Fitting a nanobody to a high-potential iron-sulfur protein

Exposed nonpolar side chains offer a binder a surface to bury, but little to fix its orientation other than shape. That was the problem at this site on a high-potential iron-sulfur protein from Gammaproteobacteria, where a flat aromatic ring, a flexible methionine and branched aliphatic groups had to be matched together.

Target sequence: MPTRRNFLKTTAGLALIPLVNLPVTARAAEKVTEDDPTAMAMKYHHDATAAPRADKSGTAAADQFCHNCQFYTAADEGWGGCALFQNRLVAAEGWCIGWVPKAG

Starting nanobody: QVQLVESGGGLAKPGGSLRLSCVATGTIFFIITMGWYRQAPGKDRELVAEITNDGITEYADSVKGRFTISRDDAKNAVYLQMSDLKSEDTAVYYCNILGIVNVNGQYRAGRYWGQGTRVTVSS

A model of the two together, with the target as the first chain:
Amino acid sequence: MPTRRNFLKTTAGLALIPLVNLPVTARAAEKVTEDDPTAMAMKYHHDATAAPRADKSGTAAADQFCHNCQFYTAADEGWGGCALFQNRLVAAEGWCIGWVPKAG
Amino acid sequence: QVQLVESGGGLAKPGGSLRLSCVATGTIFFIITMGWYRQAPGKDRELVAEITNDGITEYADSVKGRFTISRDDAKNAVYLQMSDLKSEDTAVYYCNILGIVNVNGQYRAGRYWGQGTRVTVSS
């Protein structure tokens, strides 16, 4: 009696298909690497303290991070999408020369 | 739609001076870096000078003390004052910017080049 075949068809297929078919994350939301050509042009660093930051209108260099940048949208713990990198992930404690303070 | 318009190139004698200008126009939100590169015949393009939006400058060693870069953010312009010109300064000089533009409501970082202006230094 091949009842296991019916069990496998009903249980494994249906349960896995809904989980696989609902990945709404942009799986394509890849992390930017520091050697990415755009990241190098923007002097992006995962660690802002290693970056060539300078004071900008009302914000000291030491207070500038991706997480307080106009172009940043938080996503995972410690990471967020950056519009300047086509919404690829940048480190929240990172920085690039495109930094602009978040609007109020 | 960023356009860079260069001017000020031409013929100079050794020891002479020229002032290059470049004006950026288009849908520019913010210009991060402005600069000048040059390419002599048969050589690779090289950085001459650049200046960031916070005023930090970098110069090629071969032009330090002779060339001065400056920018005017109200006009979106960058200038290269070239003094004590030498025959080895003969090249096509290209304006370059790294900027943030707004394309159809989306911000993008992009690098843009001018068409070049020729500088010839000969006696």

At the start, the binder's CDR1 loop placed Phe29 against target Phe71 and Ile32 against target Met42, Ile97 and Gly98. In CDR3, Leu98 and Ala109 met target Met42, Ile100 met target Phe71 and Leu84, and Tyr107 also lay against Phe71. All structures here were computed, and the effects on binding were estimated from them without any experimental test. Each round made substitutions in the best binder so far, called the template, and was judged against it.

1. Binder Ile100, which lay against target Phe71 and Leu84, was changed to Val. Predicted binding was essentially unchanged, and the template was kept. Valine retained both partners, while binder Phe30 gained contact with target Phe71 and Val100. The smaller side chain was perhaps tolerated because it shares isoleucine's branch at the beta carbon.

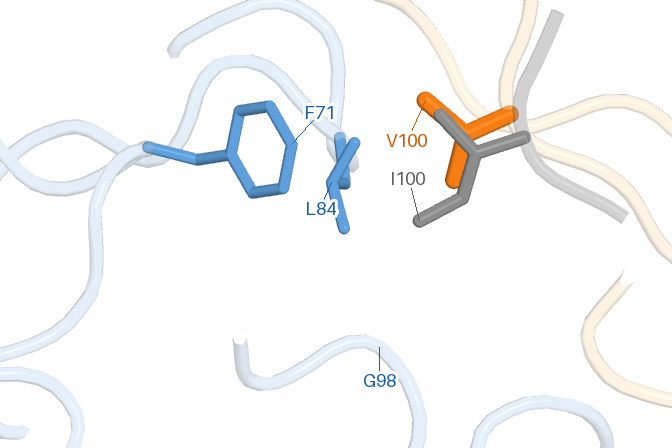
Ile100 to Val, with the old side chain in gray, the new one in orange, and target Phe71, Leu84 and Gly98 in blue. Each close-up shows one of several predicted models, with close polar atoms joined by dashes; the text counts only contacts that most of the models share.

2. Two CDR3 residues that touched target Met42 were changed together, Leu98 to Ile and Ala109 to Lys. The pair was predicted to weaken binding and was dropped. No reliable bound structure emerged. A charge beside nonpolar methionine may have been costly, but the altered branching at position 98 could also have been responsible.

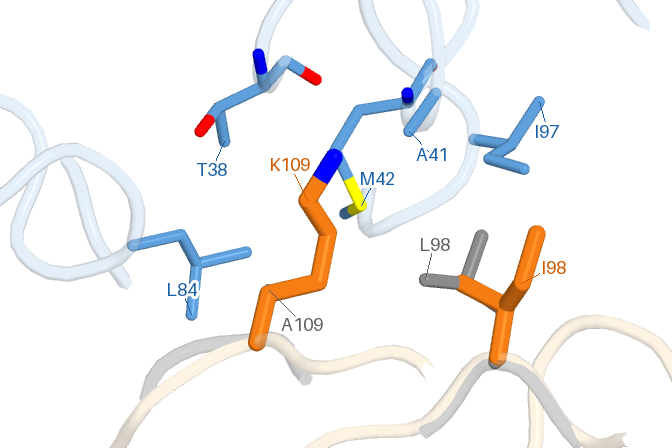
Leu98 to Ile and Ala109 to Lys, overlaid on the template's pose near target Ala41, Met42 and Leu84.

3. In CDR2, Asn53, which only grazed target Lys56, was changed to Trp. This was predicted to impair binding, so asparagine stayed. The variant could not be placed on the target with confidence; possibly the bulky indole fitted poorly beside the lysine.

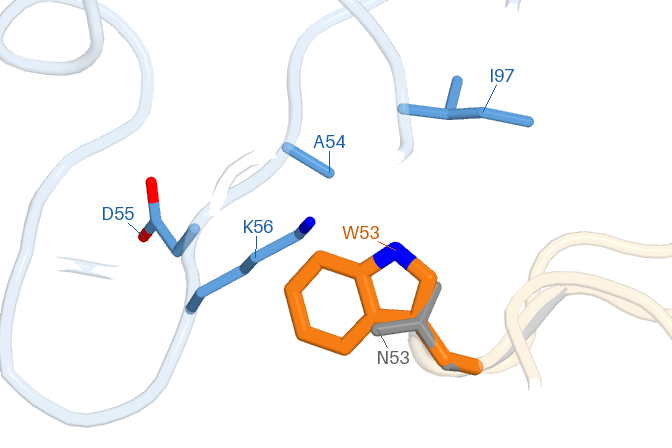
Asn53 to Trp, overlaid on the template's pose near target Ala54, Asp55, Lys56 and Ile97.

4. This round combined Phe30 to Asp in CDR1 with Asn53 to Asp. Phe30 had no consistent partner, and Asn53 lay just within reach of target Lys56. Together the substitutions were predicted to strengthen binding, and both entered the template. Asp53 formed a salt bridge with Lys56, which Asp30 also brushed. Negative charge near the lysine's amino group plausibly helped, although neither substitution was tested alone.

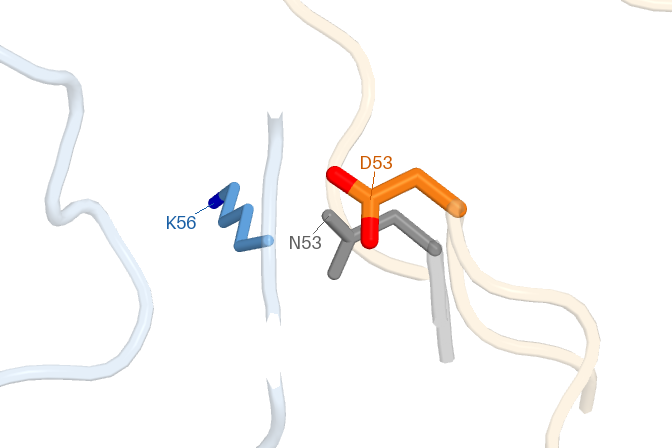
Asn53 to Asp beside target Lys56.

5. Ile32 to Val was paired with Tyr107 to Met. In the template, Ile32 rested on target Ile97 and Tyr107 on target Phe71. The combination was predicted to weaken binding and was set aside. Both contacts persisted, and binder Glu58 even gained a salt bridge with target Lys43. The replacements may have fitted the same partners less snugly.

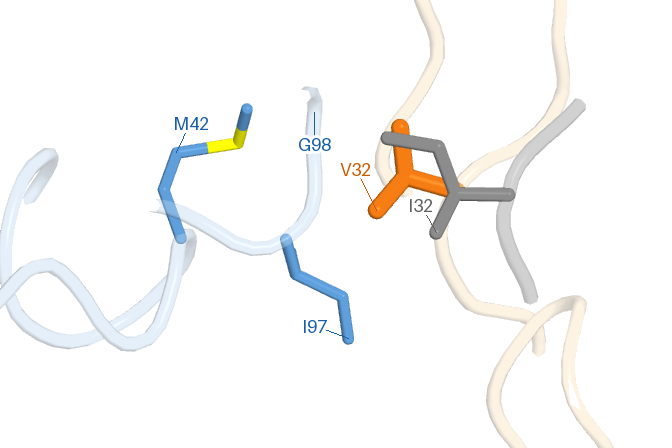
Ile32 to Val near target Met42, Ile97 and Gly98.

6. Binder Ile100, now touching target Phe71, Leu84 and Gly98, was changed to Leu. The substitution was predicted to impair binding severely, and isoleucine was retained. No dependable binding arrangement was found. Since the two residues are isomers, the result suggested that the position of the branch mattered, beyond nonpolar character alone.

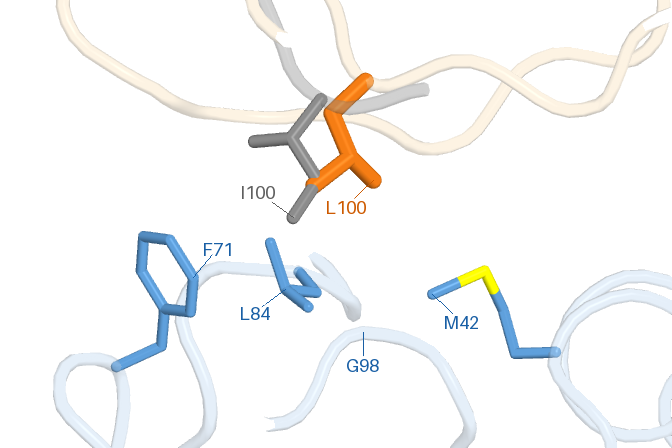
Ile100 to Leu among target Met42, Phe71, Leu84 and Gly98.

7. In CDR3, Tyr107, whose ring met target Phe71, was changed to Arg. Binding was predicted to weaken, leaving the template as it was. The modeled complex was too uncertain to assign contacts. A flexible, charged chain was probably a poorer partner for phenylalanine than another aromatic ring.

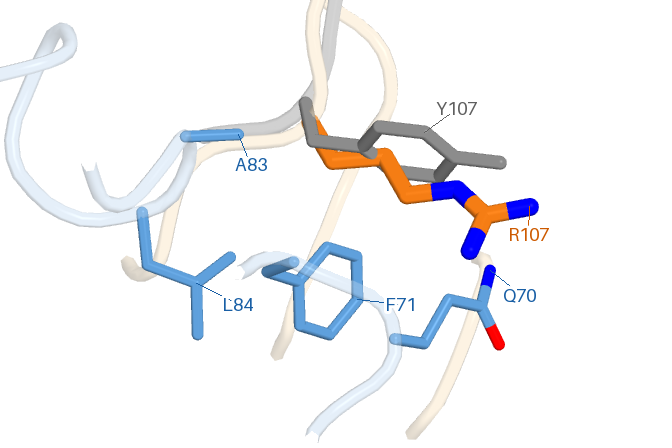
Tyr107 to Arg, overlaid on the template's pose near target Gln70, Phe71, Ala83 and Leu84.

8. Thr52, a CDR2 residue without a lasting target contact, was changed to Tyr. This was predicted to improve binding and was carried forward. Tyrosine lay against target Lys43 and Ile97 and formed a hydrogen bond to Lys43. Its reach may have helped, since a ring can cover a lysine's hydrocarbon stem while a hydroxyl engages polar groups, but simply removing threonine could also have contributed.

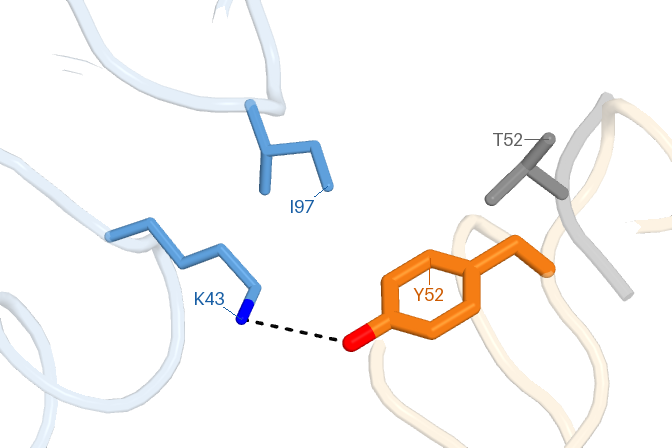
Thr52 to Tyr beside target Lys43 and Ile97.

9. Ile32 to Val was made alone, at a position then touching target Met42 and Ile97. It was predicted to weaken binding and was not adopted. Valine kept both partners. Elsewhere, binder Asp53 regained its salt bridge with target Lys56 and Ile100 its contact with target Gly98, but Tyr52 lost its hydrogen bond to target Lys43. The shorter side chain may have left looser packing.

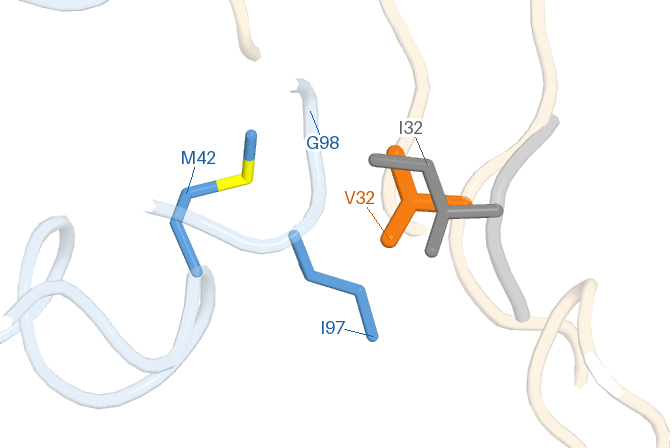
Ile32 to Val facing target Met42, Ile97 and Gly98.

10. Binder Ala109 was changed to Trp. Alanine had touched target Met42 and shared a backbone hydrogen bond with target Leu84. The substitution was predicted to impair binding and was discarded. Tryptophan spread across target Thr38, Ala41, Met42 and Leu84, still hydrogen bonding to the Leu84 backbone, while binder Asp53 paired with target Lys56 and binder Asp54 reached target Ala54. However, binder Leu98 lost target Ala41 and Met42, and Tyr52 lost target Ile97. The indole may have won its contacts by disturbing the surrounding fit.

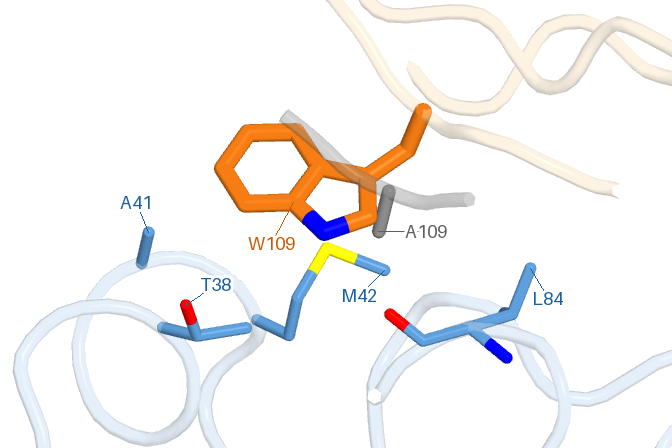
Ala109 to Trp among target Thr38, Ala41, Met42 and Leu84.

11. Binder Ile100, seated against target Phe71 and Leu84, was changed to His. Predicted binding weakened sharply, and the template stood. The variant had no trustworthy placement on the target. A flat, polar imidazole probably matched neither the shape nor the chemistry of this nonpolar spot.

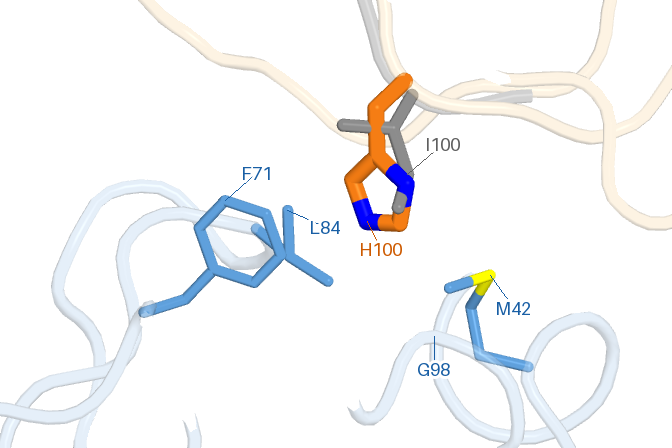
Ile100 to His, overlaid on the template's pose near target Met42, Phe71, Leu84 and Gly98.

12. Binder Tyr107, still against target Phe71, was changed to Ser. This was predicted to impair binding greatly, so tyrosine remained. No convincing complex was obtained. Serine offers a hydroxyl without a ring, which suggested that tyrosine's value lay mainly in its aromatic surface.

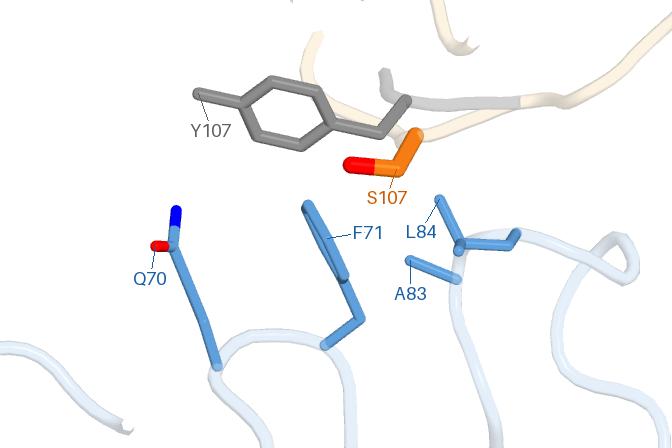
Tyr107 to Ser, overlaid on the template's pose near target Gln70, Phe71, Ala83 and Leu84.

13. Binder Tyr52, which contacted target Ile97 and Lys43 and hydrogen bonded to the latter, was changed to Asp. Binding was predicted to stay about the same, and the template kept tyrosine. Aspartate made no persistent target contact, so the contacts did not explain the result. The ring was apparently not essential here.

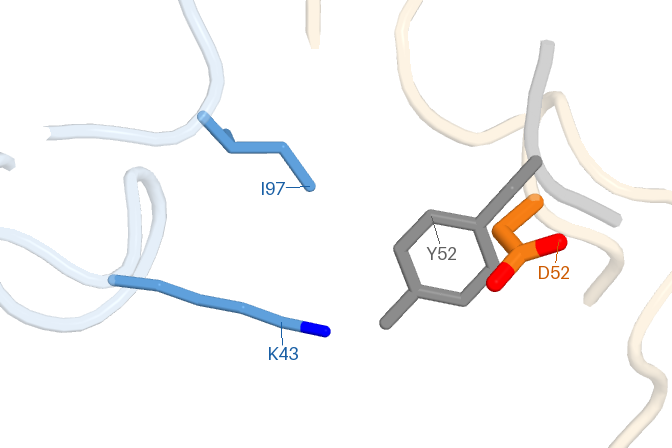
Tyr52 to Asp near target Lys43 and Ile97.

14. Ile100 to Val was combined with Arg111 to Gly in CDR3. Ile100 had met target Phe71 and Leu84, whereas Arg111 only skimmed target Ala41. The pair was predicted to weaken binding markedly and was rejected. Val100 retained only Leu84, Gly111 had no stable partner, and Tyr52 lost its packing against target Lys43. Valine's earlier tolerance pointed toward glycine loosening the loop, although the template had since changed and the substitutions may have acted together.

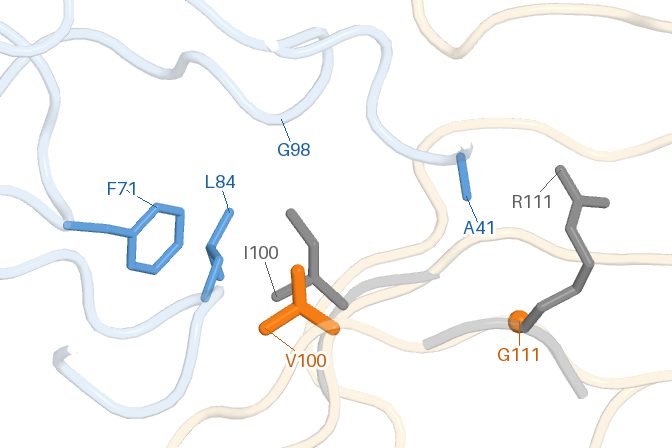
Ile100 to Val and Arg111 to Gly with target Ala41, Phe71, Leu84 and Gly98.

15. Phe29 to Leu accompanied Ile100 to Leu. Both original residues touched target Phe71, and Ile100 also touched target Leu84. Together they were predicted to impair binding severely, and neither substitution was kept. The bound position could not be established. Leu100 had been damaging by itself, so little could be inferred about Leu29.

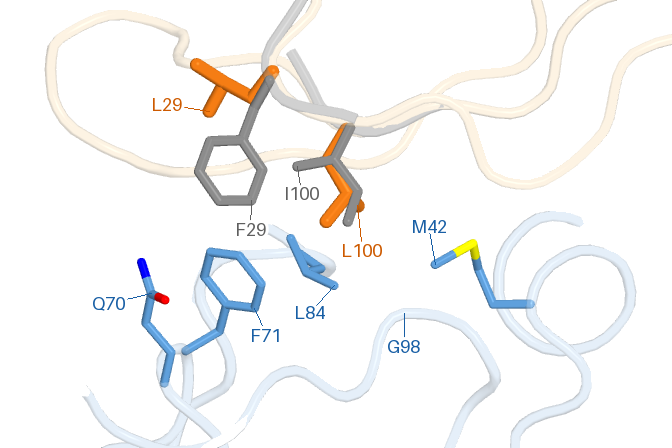
Phe29 to Leu and Ile100 to Leu, overlaid on the template's pose near target Met42, Phe71 and Leu84.

16. Binder Ala109, with its contact to target Met42 and backbone hydrogen bond to target Leu84, was changed to Leu. The substitution was predicted to strengthen binding and joined the template. Leucine nestled against both Met42 and Leu84, though the backbone bond was no longer seen. Binder Tyr52 switched its hydrogen bond from target Lys43 to the backbone of target Ala41, and binder Leu98 lost Ala41 and Met42. A medium aliphatic chain probably filled space that alanine left open, without tryptophan's bulk or lysine's charge.

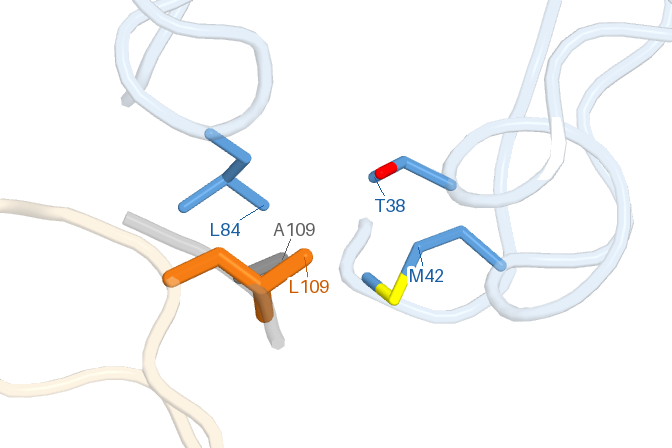
Ala109 to Leu beside target Thr38, Met42 and Leu84.

17. Ile32 to Leu was made with Tyr107 to Pro, at positions touching target Met42 and Phe71, respectively. Binding was predicted to weaken greatly, and the template was unchanged. Leu32 reached target Met42, Ile97 and Gly98, and Pro107 still met Phe71, but Tyr52 lost its hydrogen bond to target Ala41. Losing the aromatic ring or constraining the loop may have been costly, though the effect of Leu32 could not be separated.

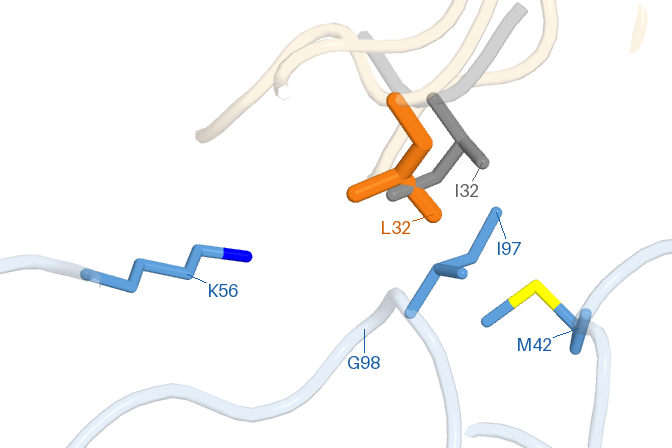
Ile32 to Leu among target Met42, Lys56, Ile97 and Gly98.

18. In CDR3, Arg108, in marginal contact with target Ala83 and Leu84, was changed to Tyr. Predicted binding hardly moved, so arginine stayed. Tyrosine touched the same residues just as lightly, and binder Leu98 recovered its contact with target Met42. This side chain probably lay too near the rim to matter much.

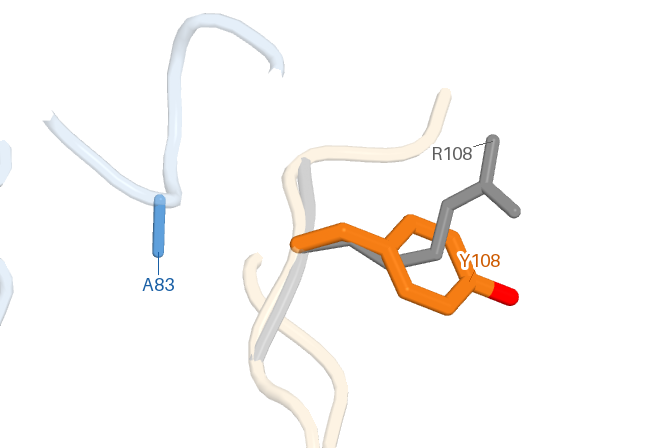
Arg108 to Tyr beside target Ala83.

The best design was the template from round 16, carrying Phe30 to Asp, Thr52 to Tyr, Asn53 to Asp and Ala109 to Leu. Together these were predicted to improve binding greatly over the start, with moderate confidence in the modeled interface.

Final nanobody: QVQLVESGGGLAKPGGSLRLSCVATGTIFDIITMGWYRQAPGKDRELVAEIYDDGITEYADSVKGRFTISRDDAKNAVYLQMSDLKSEDTAVYYCNILGIVNVNGQYRLGRYWGQGTRVTVSS

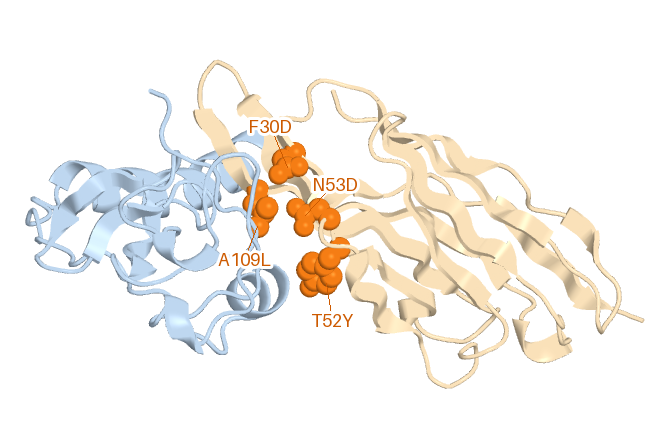
The whole final complex, with the target in pale blue, the binder in pale orange, and side chains that differ from the start as orange spheres.

The predictions favored a closely fitted nonpolar core, with binder Phe29, Ile100 and Tyr107 around target Phe71, binder Ile32 and Leu109 on target Met42, and Ile100 and Leu109 sharing target Leu84. They preferred a beta-branched aliphatic residue at position 100, an aromatic ring at 107, isoleucine over valine at 32, and leucine over alanine or tryptophan at 109. Phe29, which also reached target Val100, was never varied alone.

Around that core, the predictions favored tyrosine at binder position 52, though aspartate did about as well, and the aspartate pair at 30 and 53 near target Lys56. The Asp53 salt bridge came and went, and the final model instead showed one between binder Asp54 and target Lys43. The models argued against leucine or histidine at 100, nonaromatic residues at 107, tryptophan at 53 or 109, and glycine at 111 combined with valine at 100. Well-matched shape appeared to serve predicted binding better than simply touching more of the target.